# Nanobody edits against a virulence factor domain-containing protein, round by round

The target is a virulence factor domain-containing protein from the FCB group of bacteria.

Target sequence: MIGMAEQTTYQVLYWREIPAQIRVYANSRPKSYQLPERFQLKIDRIAMEEGLANTDAYLEQWRWTDKATREGEPEKVAQQLIEELSSD

Starting nanobody: DVQLVESGGGLVQPGGSLRLSCAASESDIGSYNMAWYRQGPGEQRELVAVILILGGTFYADSVKGRFTISRDNAKNMVYLLMSNLRPEDTAVYYCNRLLWDPWGQGTQVTVSS

This is the structural model for those sequences.
Amino acid sequence: MIGMAEQTTYQVLYWREIPAQIRVYANSRPKSYQLPERFQLKIDRIAMEEGLANTDAYLEQWRWTDKATREGEPEKVAQQLIEELSSD
Amino acid sequence: DVQLVESGGGLVQPGGSLRLSCAASESDIGSYNMAWYRQGPGEQRELVAVILILGGTFYADSVKGRFTISRDNAKNMVYLLMSNLRPEDTAVYYCNRLLWDPWGQGTQVTVSS
């Protein structure tokens, strides 16, 4: 079967500059992938140290990037992004 | 793989109260940030409440002062105490690890006059 080059639309969820989740769009539906849990713990530690635990300031800092595209199947694109974001 | 089972939903009058429960079968939920989400008819799923590993809690503005998230790590349970319920709170409520993406069945809450 002849395969076609597939483009995958994705977004990354950040808290400040710390990535936490990747969303890819497969068949018009979003599918989410988690980064390693150490990123979540880092976010939590900062929020607690800065006294953000019970304020809107914590919730307001979650941001999705603009939609972007990358060549590849959705699952493979998500794995590439996780690896890239996790290596730094 | 962790299974999270939500329960405690039902039909309630405006101004009423419900306590939702979330049972985890295998994971130590004390190791994760836990959250309640809800999805109303035709709406996107929204974050309602969060409880951090470190104990802090956060709430959506629409539920502040009415809802309380808590957990009992010894029983591996998460709770959502909902008070002063309004018709706008009608939704399927889901428990999950914060940012985690397989979802359970949820529990239906219907607030009707």

Every structure and every binding effect described here is computed; none of it has been measured.

## 1. Leu54→Phe / Thr57→Asp

Variant Leu54→Phe / Thr57→Asp on the binder: predicted affinity decreases relative to the parent, which at this point is the starting nanobody. The parent stays.

Both residues sit in CDR2 (numbering simply runs along each chain). One edit swaps an aliphatic side chain for an aromatic one, and the other swaps a small polar group for an acid. Neither the parent nor the variant settles into a trustworthy modelled pose, so there are no contacts to explain the drop or to divide it between the two edits.

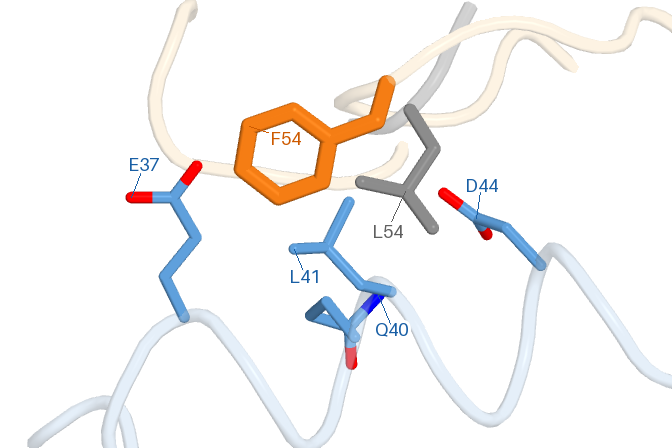
Close-up of Leu54→Phe, old side chain gray and new one orange, with the old binder laid onto the new pose and the target's Glu37, Gln40, Leu41 and Asp44 in blue. Only one of the repeated predictions is pictured each time, with dashes for its possible hydrogen bonds; the description keeps to bonds found in a majority of the models.

## 2. Asn33→Val

Incorporating Asn33→Val is predicted to boost affinity, by a large margin. Val33 is carried forward.

Position 33 is in CDR1. With Asn there, the model finds no dependable placement. With Val, the complex resolves, and Val33 rests against the target's Gln40. A likely reason is polarity: Asn pays a price when its polar group is buried without hydrogen-bond partners, while Val has no such group to satisfy.

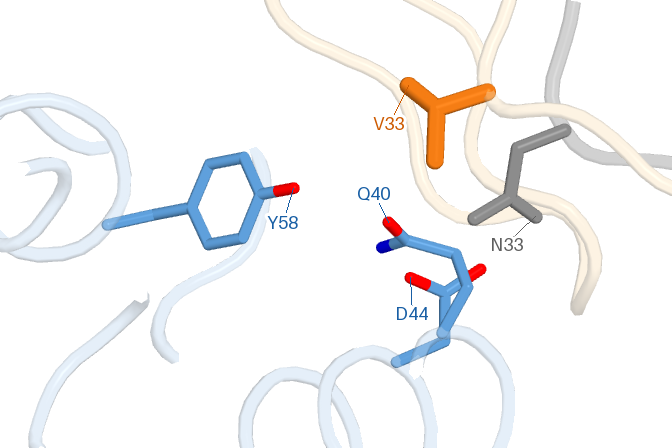
Close-up of Asn33→Val, with the target's Gln40, Asp44 and Tyr58.

## 3. Phe58→Gln / Asp101→Gln

Owing to Phe58→Gln / Asp101→Gln, the complex weakens severely in the predictions. Neither edit is kept.

In the parent, Phe58 (CDR2) lies against the target's Asn54, Thr55 and Leu59; Gln58 keeps only Thr55. In CDR3, Asp101 forms a salt bridge with the target's Arg23, touches Pro30 and hydrogen-bonds to Ser32 through its backbone. Gln101 retains only faint contact with Arg23 and Pro30. Gln is neutral, so it cannot replace the salt bridge, and that probably contributes. The two edits arrive together, though, so their shares remain unknown.

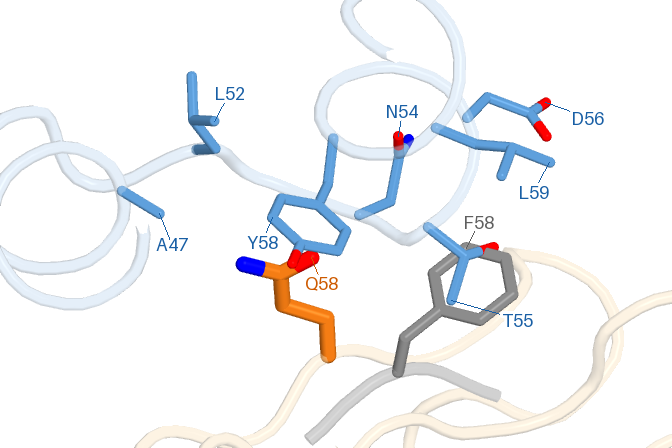
Close-up of Phe58→Gln, with the target's Ala47, Leu52, Asn54, Thr55, Asp56, Tyr58 and Leu59.

## 4. Leu98→Thr / Trp100→Tyr

Relative to the parent, Leu98→Thr / Trp100→Tyr makes the predicted interaction with the target far weaker. The parent stands.

Both positions are in CDR3. Leu98 sits against the target's Trp62 and hydrogen-bonds to Gln21 through its backbone. Trp100 covers Gln21, Ser32, Tyr33 and Gln34. In the variant, neither new residue has a reliably modelled position. Thr is smaller and more polar than Leu, so it probably offers Trp62 a poorer surface. What Tyr100 contributes cannot be separated out.

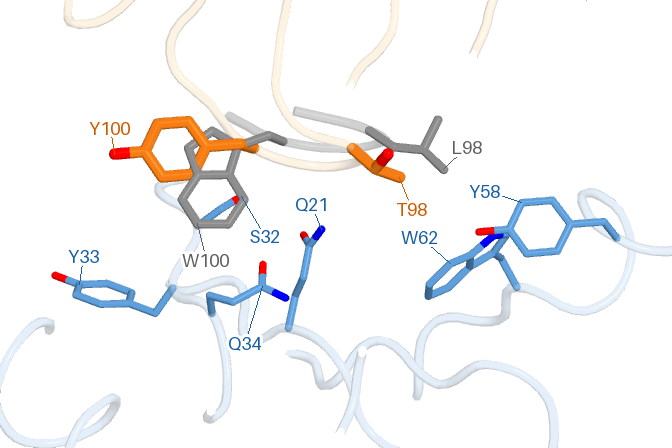
Close-up of Leu98→Thr / Trp100→Tyr, with the variant laid onto the earlier design's pose and the target's Gln21, Ser32, Tyr33, Gln34, Tyr58 and Trp62.

## 5. Leu54→Phe

Variant Leu54→Phe, now alone and on the Val33 background: predicted affinity decreases sharply relative to the parent. Leu54 remains.

Here the contacts are visible. Leu54 nestles among the target's Leu41, Asp44, Arg45 and Met48. Phe54 keeps Leu41 and gains a backbone hydrogen bond to Asp44, but it loses the packing against the other three. Backbone hydrogen bonds from the binder's Thr57, Leu98 and Asp101 disappear as well. Phe is bulkier than Leu, and the site probably accommodates it less well.

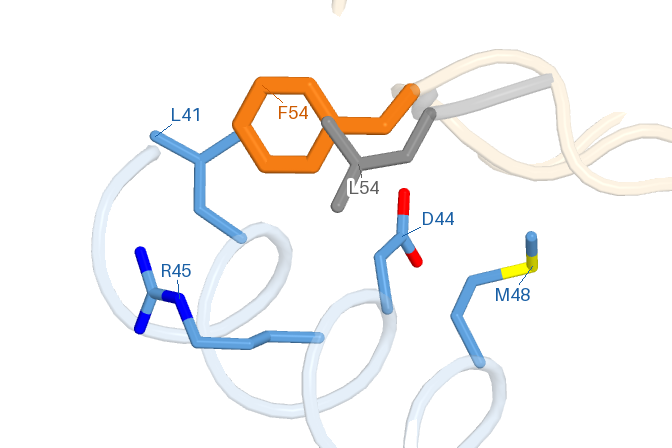
Close-up of Leu54→Phe, with the target's Leu41, Asp44, Arg45 and Met48.

## 6. Leu99→Phe / Asp101→Glu

Incorporating Leu99→Phe / Asp101→Glu is predicted to increase affinity. Both edits join the parent.

Both residues are in CDR3. Leu99 already leans on the target's Leu13 and Trp62; Phe99 does the same and adds a backbone hydrogen bond to Arg23. Glu101 keeps Pro30 and the backbone hydrogen bonds to Ser32, but the salt bridge to Arg23 is no longer seen. The gain plausibly comes from the larger aromatic surface at 99, although the paired design cannot prove it.

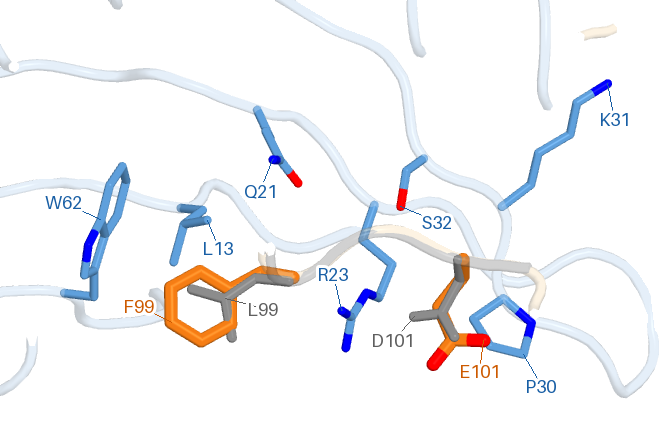
Close-up of Leu99→Phe / Asp101→Glu, with the target's Leu13, Gln21, Arg23, Pro30, Lys31, Ser32 and Trp62.

## 7. Ser31→Lys / Phe99→Ser

Owing to Ser31→Lys / Phe99→Ser, the complex weakens greatly, according to the predictions. The parent is unchanged.

In CDR1, Ser31 only grazes the target's Glu37, and Lys31 does no more. In CDR3, Ser99 preserves the backbone hydrogen bond to Arg23 but gives up the packing against Leu13 and Trp62. Ser is small and polar, so the lost apolar surface is the likelier cause, though this pair alone does not settle it.

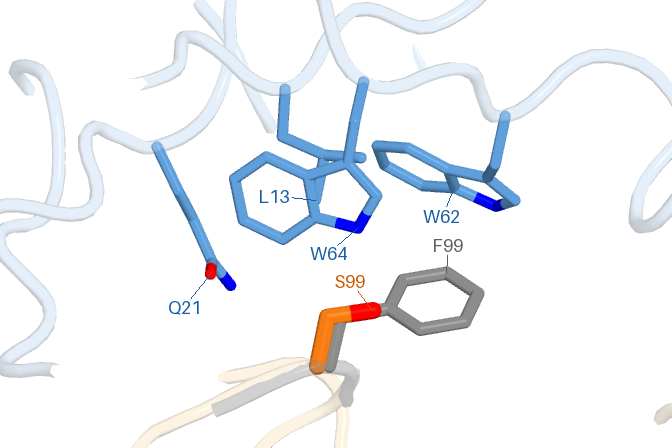
Close-up of Phe99→Ser, with the target's Leu13, Gln21, Trp62 and Trp64.

## 8. Val33→Leu / Thr57→Ala

Relative to the parent, Val33→Leu / Thr57→Ala makes the interaction much weaker by prediction. Neither edit is retained.

Leu33 (CDR1) still touches the target's Gln40 and reaches Trp62 too. Ala57 (CDR2) gains a backbone hydrogen bond to Asn54, where Thr57 had only light contact with Ala53 and Asn54. Against that, the binder's Leu52 loses its place beside Asp44. On balance the listed contacts do not account for so large a drop. The extra size of Leu33 may disturb the fit, but that is a guess.

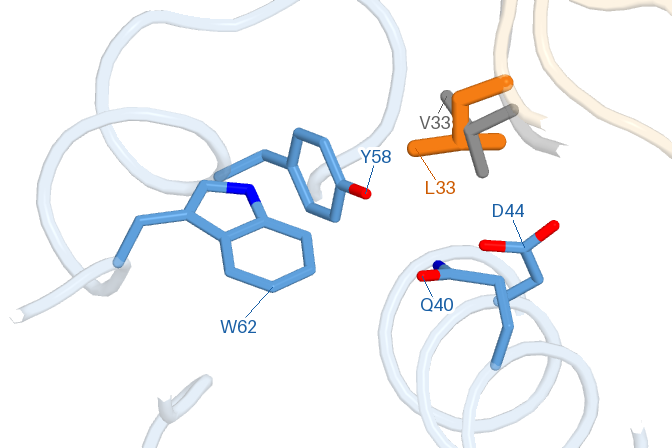
Close-up of Val33→Leu, with the target's Gln40, Asp44, Tyr58 and Trp62.

## 9. Phe58→Ile

Variant Phe58→Ile on the binder: predicted affinity increases relative to the parent. Ile58 is carried forward.

In this parent, Phe58 (CDR2) rests only on the target's Asn54. Ile58 meets Ala53, Asn54, Thr55, Tyr58 and Leu59. Elsewhere, the binder's Ser31 now hydrogen-bonds to Glu37, and Thr57 does so to Asn54 through its backbone. One blemish appears: the binder's Asp61 comes near the target's Asp56, and like charges repel. Ile is apolar but more compact than Phe, which probably suits this patch.

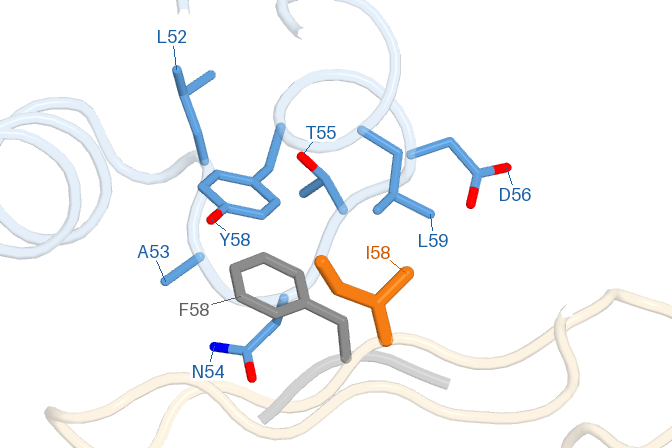
Close-up of Phe58→Ile, with the target's Leu52, Ala53, Asn54, Thr55, Asp56, Tyr58 and Leu59.

## 10. Ile53→Val / Trp100→Phe

Incorporating Ile53→Val / Trp100→Phe is predicted to raise affinity. Both edits enter the parent.

In CDR2, Ile53 touches the target's Gln40, Leu41 and Asp44. The shorter Val53 keeps only Asp44, including the backbone hydrogen bond to it. In CDR3, Phe100 covers the same four residues as Trp100 did: Gln21, Ser32, Tyr33 and Gln34. So the contacts shrink slightly while the prediction improves, and they do not explain why. They do show that Phe's smaller ring is enough to hold the surface at 100.

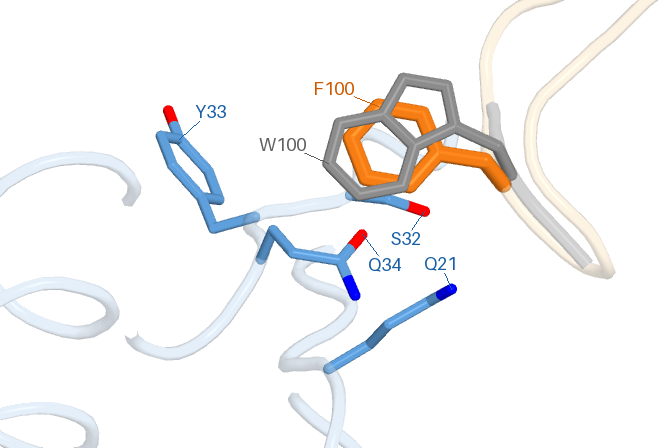
Close-up of Trp100→Phe, with the target's Gln21, Ser32, Tyr33 and Gln34.

## 11. Gly56→Asp / Tyr59→Asn

Owing to Gly56→Asp / Tyr59→Asn, the complex is expected to weaken. The parent stays.

Both positions are in CDR2, and the whole modelled pose shifts. Asp56 of the binder now lies against the target's Met48, and Asn59 forms a backbone-to-backbone hydrogen bond with Thr55. In exchange, the binder's Leu52 leaves Ala53 and Tyr58, and Val53 leaves Asp44. An acid beside apolar Met48 is probably a poor match, but the shift blurs any attribution to one edit.

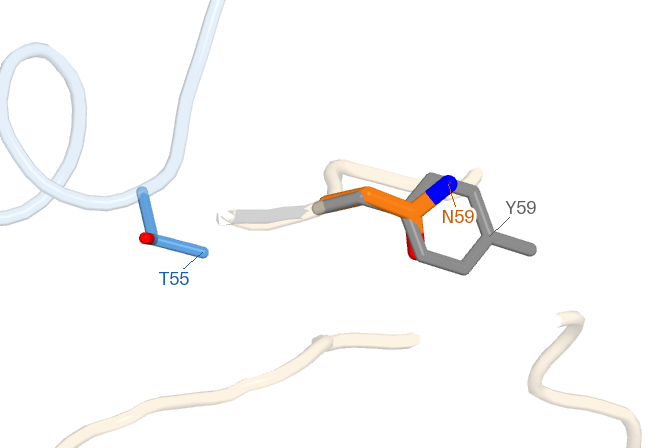
Close-up of Tyr59→Asn, with the old binder laid onto the new pose and the target's Thr55.

## 12. Ser31→Lys / Glu101→Asp

Relative to the parent, Ser31→Lys / Glu101→Asp makes the predicted interaction neither stronger nor weaker. The parent is kept.

Ser31 (CDR1) hydrogen-bonds to the target's Glu37; Lys31 stays beside Glu37 but loses that bond. Asp101 (CDR3) keeps Pro30 and the backbone hydrogen bonds to Ser32, and restores the salt bridge to Arg23. The binder's Phe100 drops its contact with Gln34. Gains and losses may cancel. Both acids serve at 101, probably because each carries the negative charge that suits a site near Arg23.

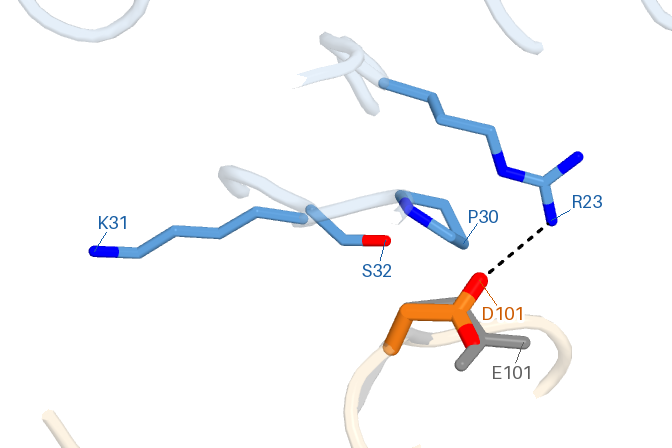
Close-up of Glu101→Asp, with the target's Arg23, Pro30, Lys31 and Ser32.

## 13. Leu54→Asp / Leu98→Tyr

Variant Leu54→Asp / Leu98→Tyr on the binder: predicted affinity decreases drastically relative to the parent, which stays in place.

Leu54 (CDR2) sits among the target's Asp44, Arg45 and Met48, with a backbone hydrogen bond to Asp44. Leu98 (CDR3) rests on Trp62 and bonds to Gln21 through its backbone. With both replaced, the model no longer places either residue reliably. Asp54 would bring a negative charge towards Asp44 and give up apolar surface, a likely part of the trouble. The share owed to Tyr98 is unknown.

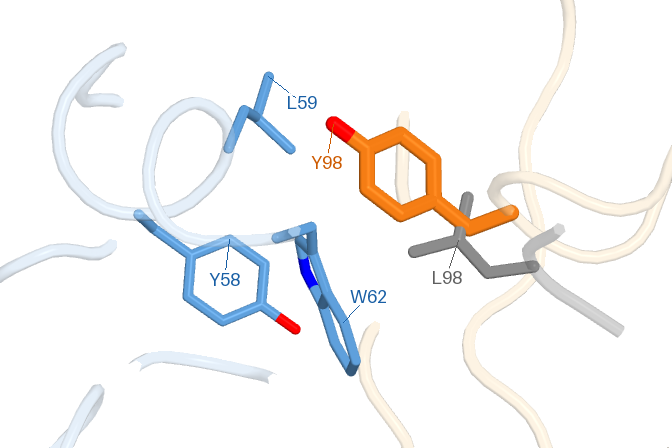
Close-up of Leu98→Tyr, with the target's Tyr58, Leu59 and Trp62.

## 14. Gly56→Leu / Leu98→Pro

Incorporating Gly56→Leu / Leu98→Pro is predicted to reduce affinity heavily. Neither edit is adopted.

Leu56 (CDR2) gains contact with the target's Met48 and Ala53, and the binder's Val53 and Leu54 both reach Leu41. Yet Val53 leaves Asp44, Leu52 leaves Ala53, and Thr57 loses its backbone hydrogen bond to Asn54. In CDR3, Pro98 keeps the backbone hydrogen bond to Gln21 but not the packing on Trp62. That lost apolar contact probably matters, though the disturbance in CDR2 may matter as much.

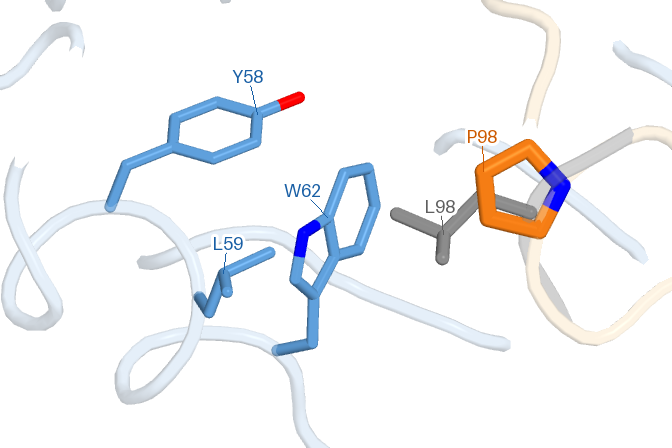
Close-up of Leu98→Pro, with the target's Tyr58, Leu59 and Trp62.

## 15. Val53→Tyr / Arg97→His

Owing to Val53→Tyr / Arg97→His, the complex weakens in the predictions. The parent remains.

Judged by contacts alone, Tyr53 (CDR2) looks like an improvement: it keeps the backbone hydrogen bond to the target's Asp44, adds a hydrogen bond to Glu37, and touches Gln40 and Leu41 as well. Arg97 (CDR3) merely brushes Gln34, and His97 makes no lasting contact. Nothing here explains the decline. Tyr's bulk may carry a cost that the contacts do not show.

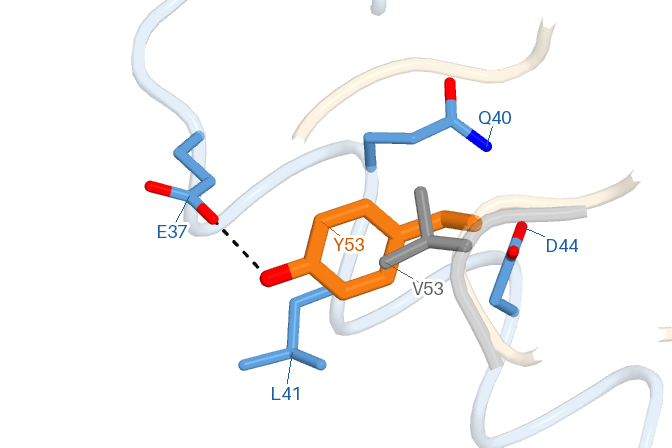
Close-up of Val53→Tyr, with the target's Glu37, Gln40, Leu41 and Asp44.

## 16. Ile29→Val

Relative to the parent, Ile29→Val leaves the predicted interaction about as strong as before. Ile29 stays.

This CDR1 residue makes no lasting contact with the target in either form. Nearby changes are minor: the binder's Arg97 picks up a hydrogen bond to Gln34, while Val53 loses its packing against Asp44. Ile and Val are both apolar and differ little in size, so a neutral result is unsurprising.

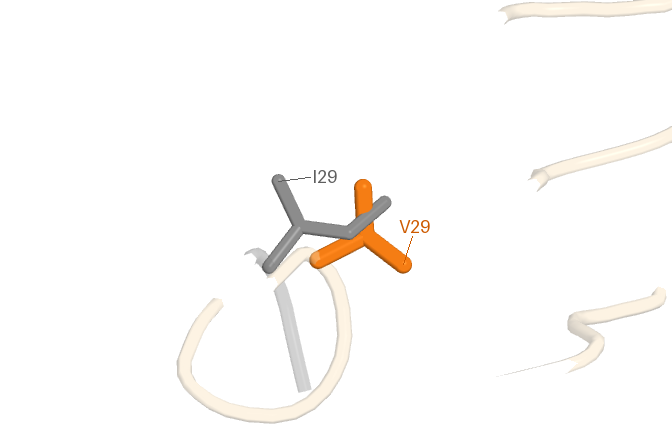
Close-up of Ile29→Val, where no target residue is close enough to be drawn.

## 17. Arg97→Ser / Phe99→Met

Variant Arg97→Ser / Phe99→Met on the binder: predicted affinity decreases markedly relative to the parent. Neither edit is kept.

Both lie in CDR3. Ser97 gains a backbone hydrogen bond to the target's Gln21, while the neighboring Leu98 loses its own. Met99 keeps the backbone hydrogen bond to Arg23 but lets go of Leu13 and Trp62. A new salt bridge between the binder's Asp1 and the target's Lys31 does not rescue the prediction. Met is apolar but lacks an aromatic ring, which is probably part of the loss.

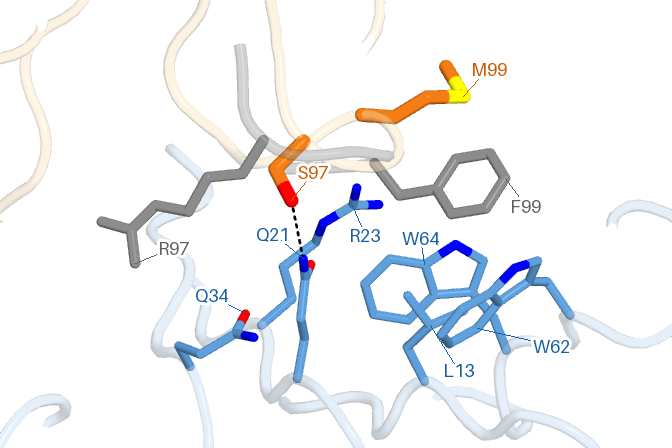
Close-up of Arg97→Ser / Phe99→Met, with the target's Leu13, Gln21, Arg23, Gln34, Trp62 and Trp64.

## 18. Phe99→Tyr

Incorporating Phe99→Tyr is not predicted to alter affinity appreciably. Phe99 remains in the parent.

Tyr99 repeats every contact of Phe99: packing against the target's Leu13 and Trp62, plus the backbone hydrogen bond to Arg23. The two side chains share an aromatic ring and differ by one hydroxyl. The ring is probably what counts here, with the hydroxyl adding no visible benefit or harm.

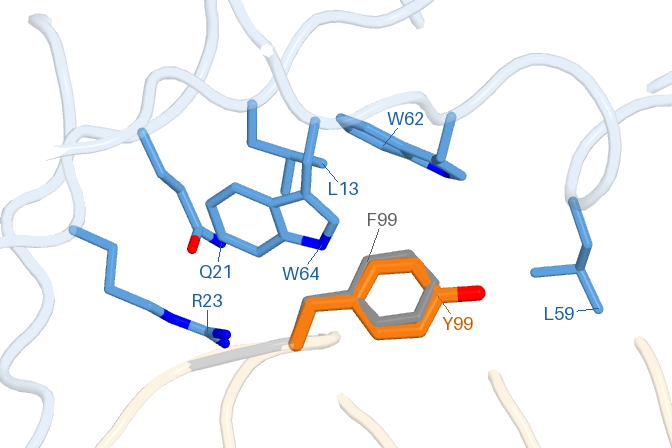
Close-up of Phe99→Tyr, with the target's Leu13, Gln21, Arg23, Leu59, Trp62 and Trp64.

## 19. Tyr32→His

Owing to Tyr32→His, the complex is predicted to hold about as well as before. The parent is unchanged.

Tyr32, in CDR1, rests against the target's Gln34, and His32 does the same. Both side chains are flat aromatic rings, which probably explains why one can stand in for the other.

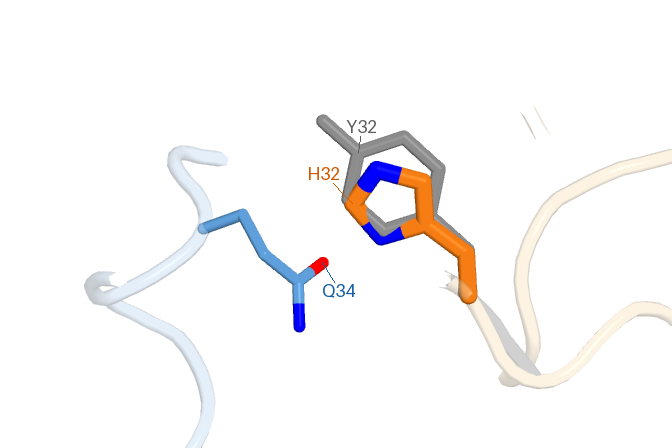
Close-up of Tyr32→His, with the target's Gln34.

## The final design and what this target wants

The best design overall is the parent from round 10, carrying Asn33→Val, Ile53→Val, Phe58→Ile, Leu99→Phe, Trp100→Phe and Asp101→Glu. Its predicted affinity is far better than the starting nanobody's, and its modelled interface is confident.

Final nanobody: DVQLVESGGGLVQPGGSLRLSCAASESDIGSYVMAWYRQGPGEQRELVAVILVLGGTIYADSVKGRFTISRDNAKNMVYLLMSNLRPEDTAVYYCNRLFFEPWGQGTQVTVSS

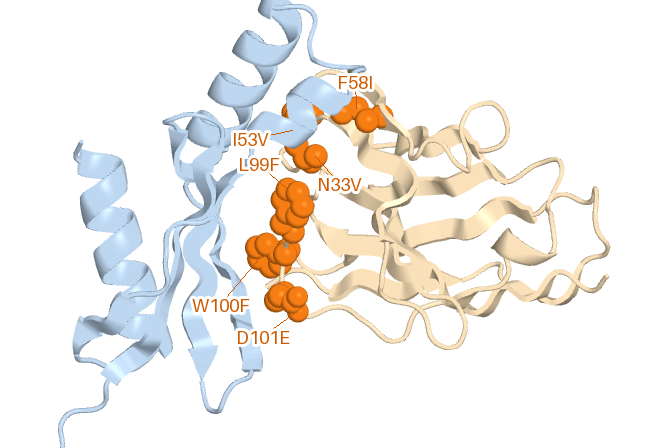
The whole final complex, target pale blue and binder pale orange, with the side chains that differ from the start shown as orange spheres.

The predictions favor a largely apolar binder surface with a few well-placed polar contacts. In CDR3, position 99 wants an aromatic ring against the target's Leu13 and Trp62: Phe and Tyr do equally well, while Ser and Met appear only in pairs that fall far behind. Leu98, beside Trp62, is best left alone, since pairs containing Thr, Tyr or Pro there all fail badly. Position 100 works with Trp or Phe, but Tyr was tried only in a failing pair. Position 101 favors an acid, Asp or Glu, near Arg23 and Ser32.

In CDR2, Leu54 suits the pocket around Asp44, Arg45 and Met48. Phe is clearly worse there on its own, and Asp fails in a pair. Ile at 58 beats Phe outright, covering the stretch from Ala53 to Leu59. Val at 53 belongs to a successful pair, and Tyr to a weaker one. Gly56 also looks worth keeping, though both of its replacements came with a partner. In CDR1, Val33 is the decisive single change, and Leu there came only in a poor pair.

Positions 29 and 32 tolerate close substitutes, and Lys at 31 is neutral alongside Asp101. What the predictions advise against is polar or acidic side chains in the apolar contacts, extra bulk at 54, and trusting a longer contact list by itself: Tyr53 gains contacts in a design that is still predicted to bind less well.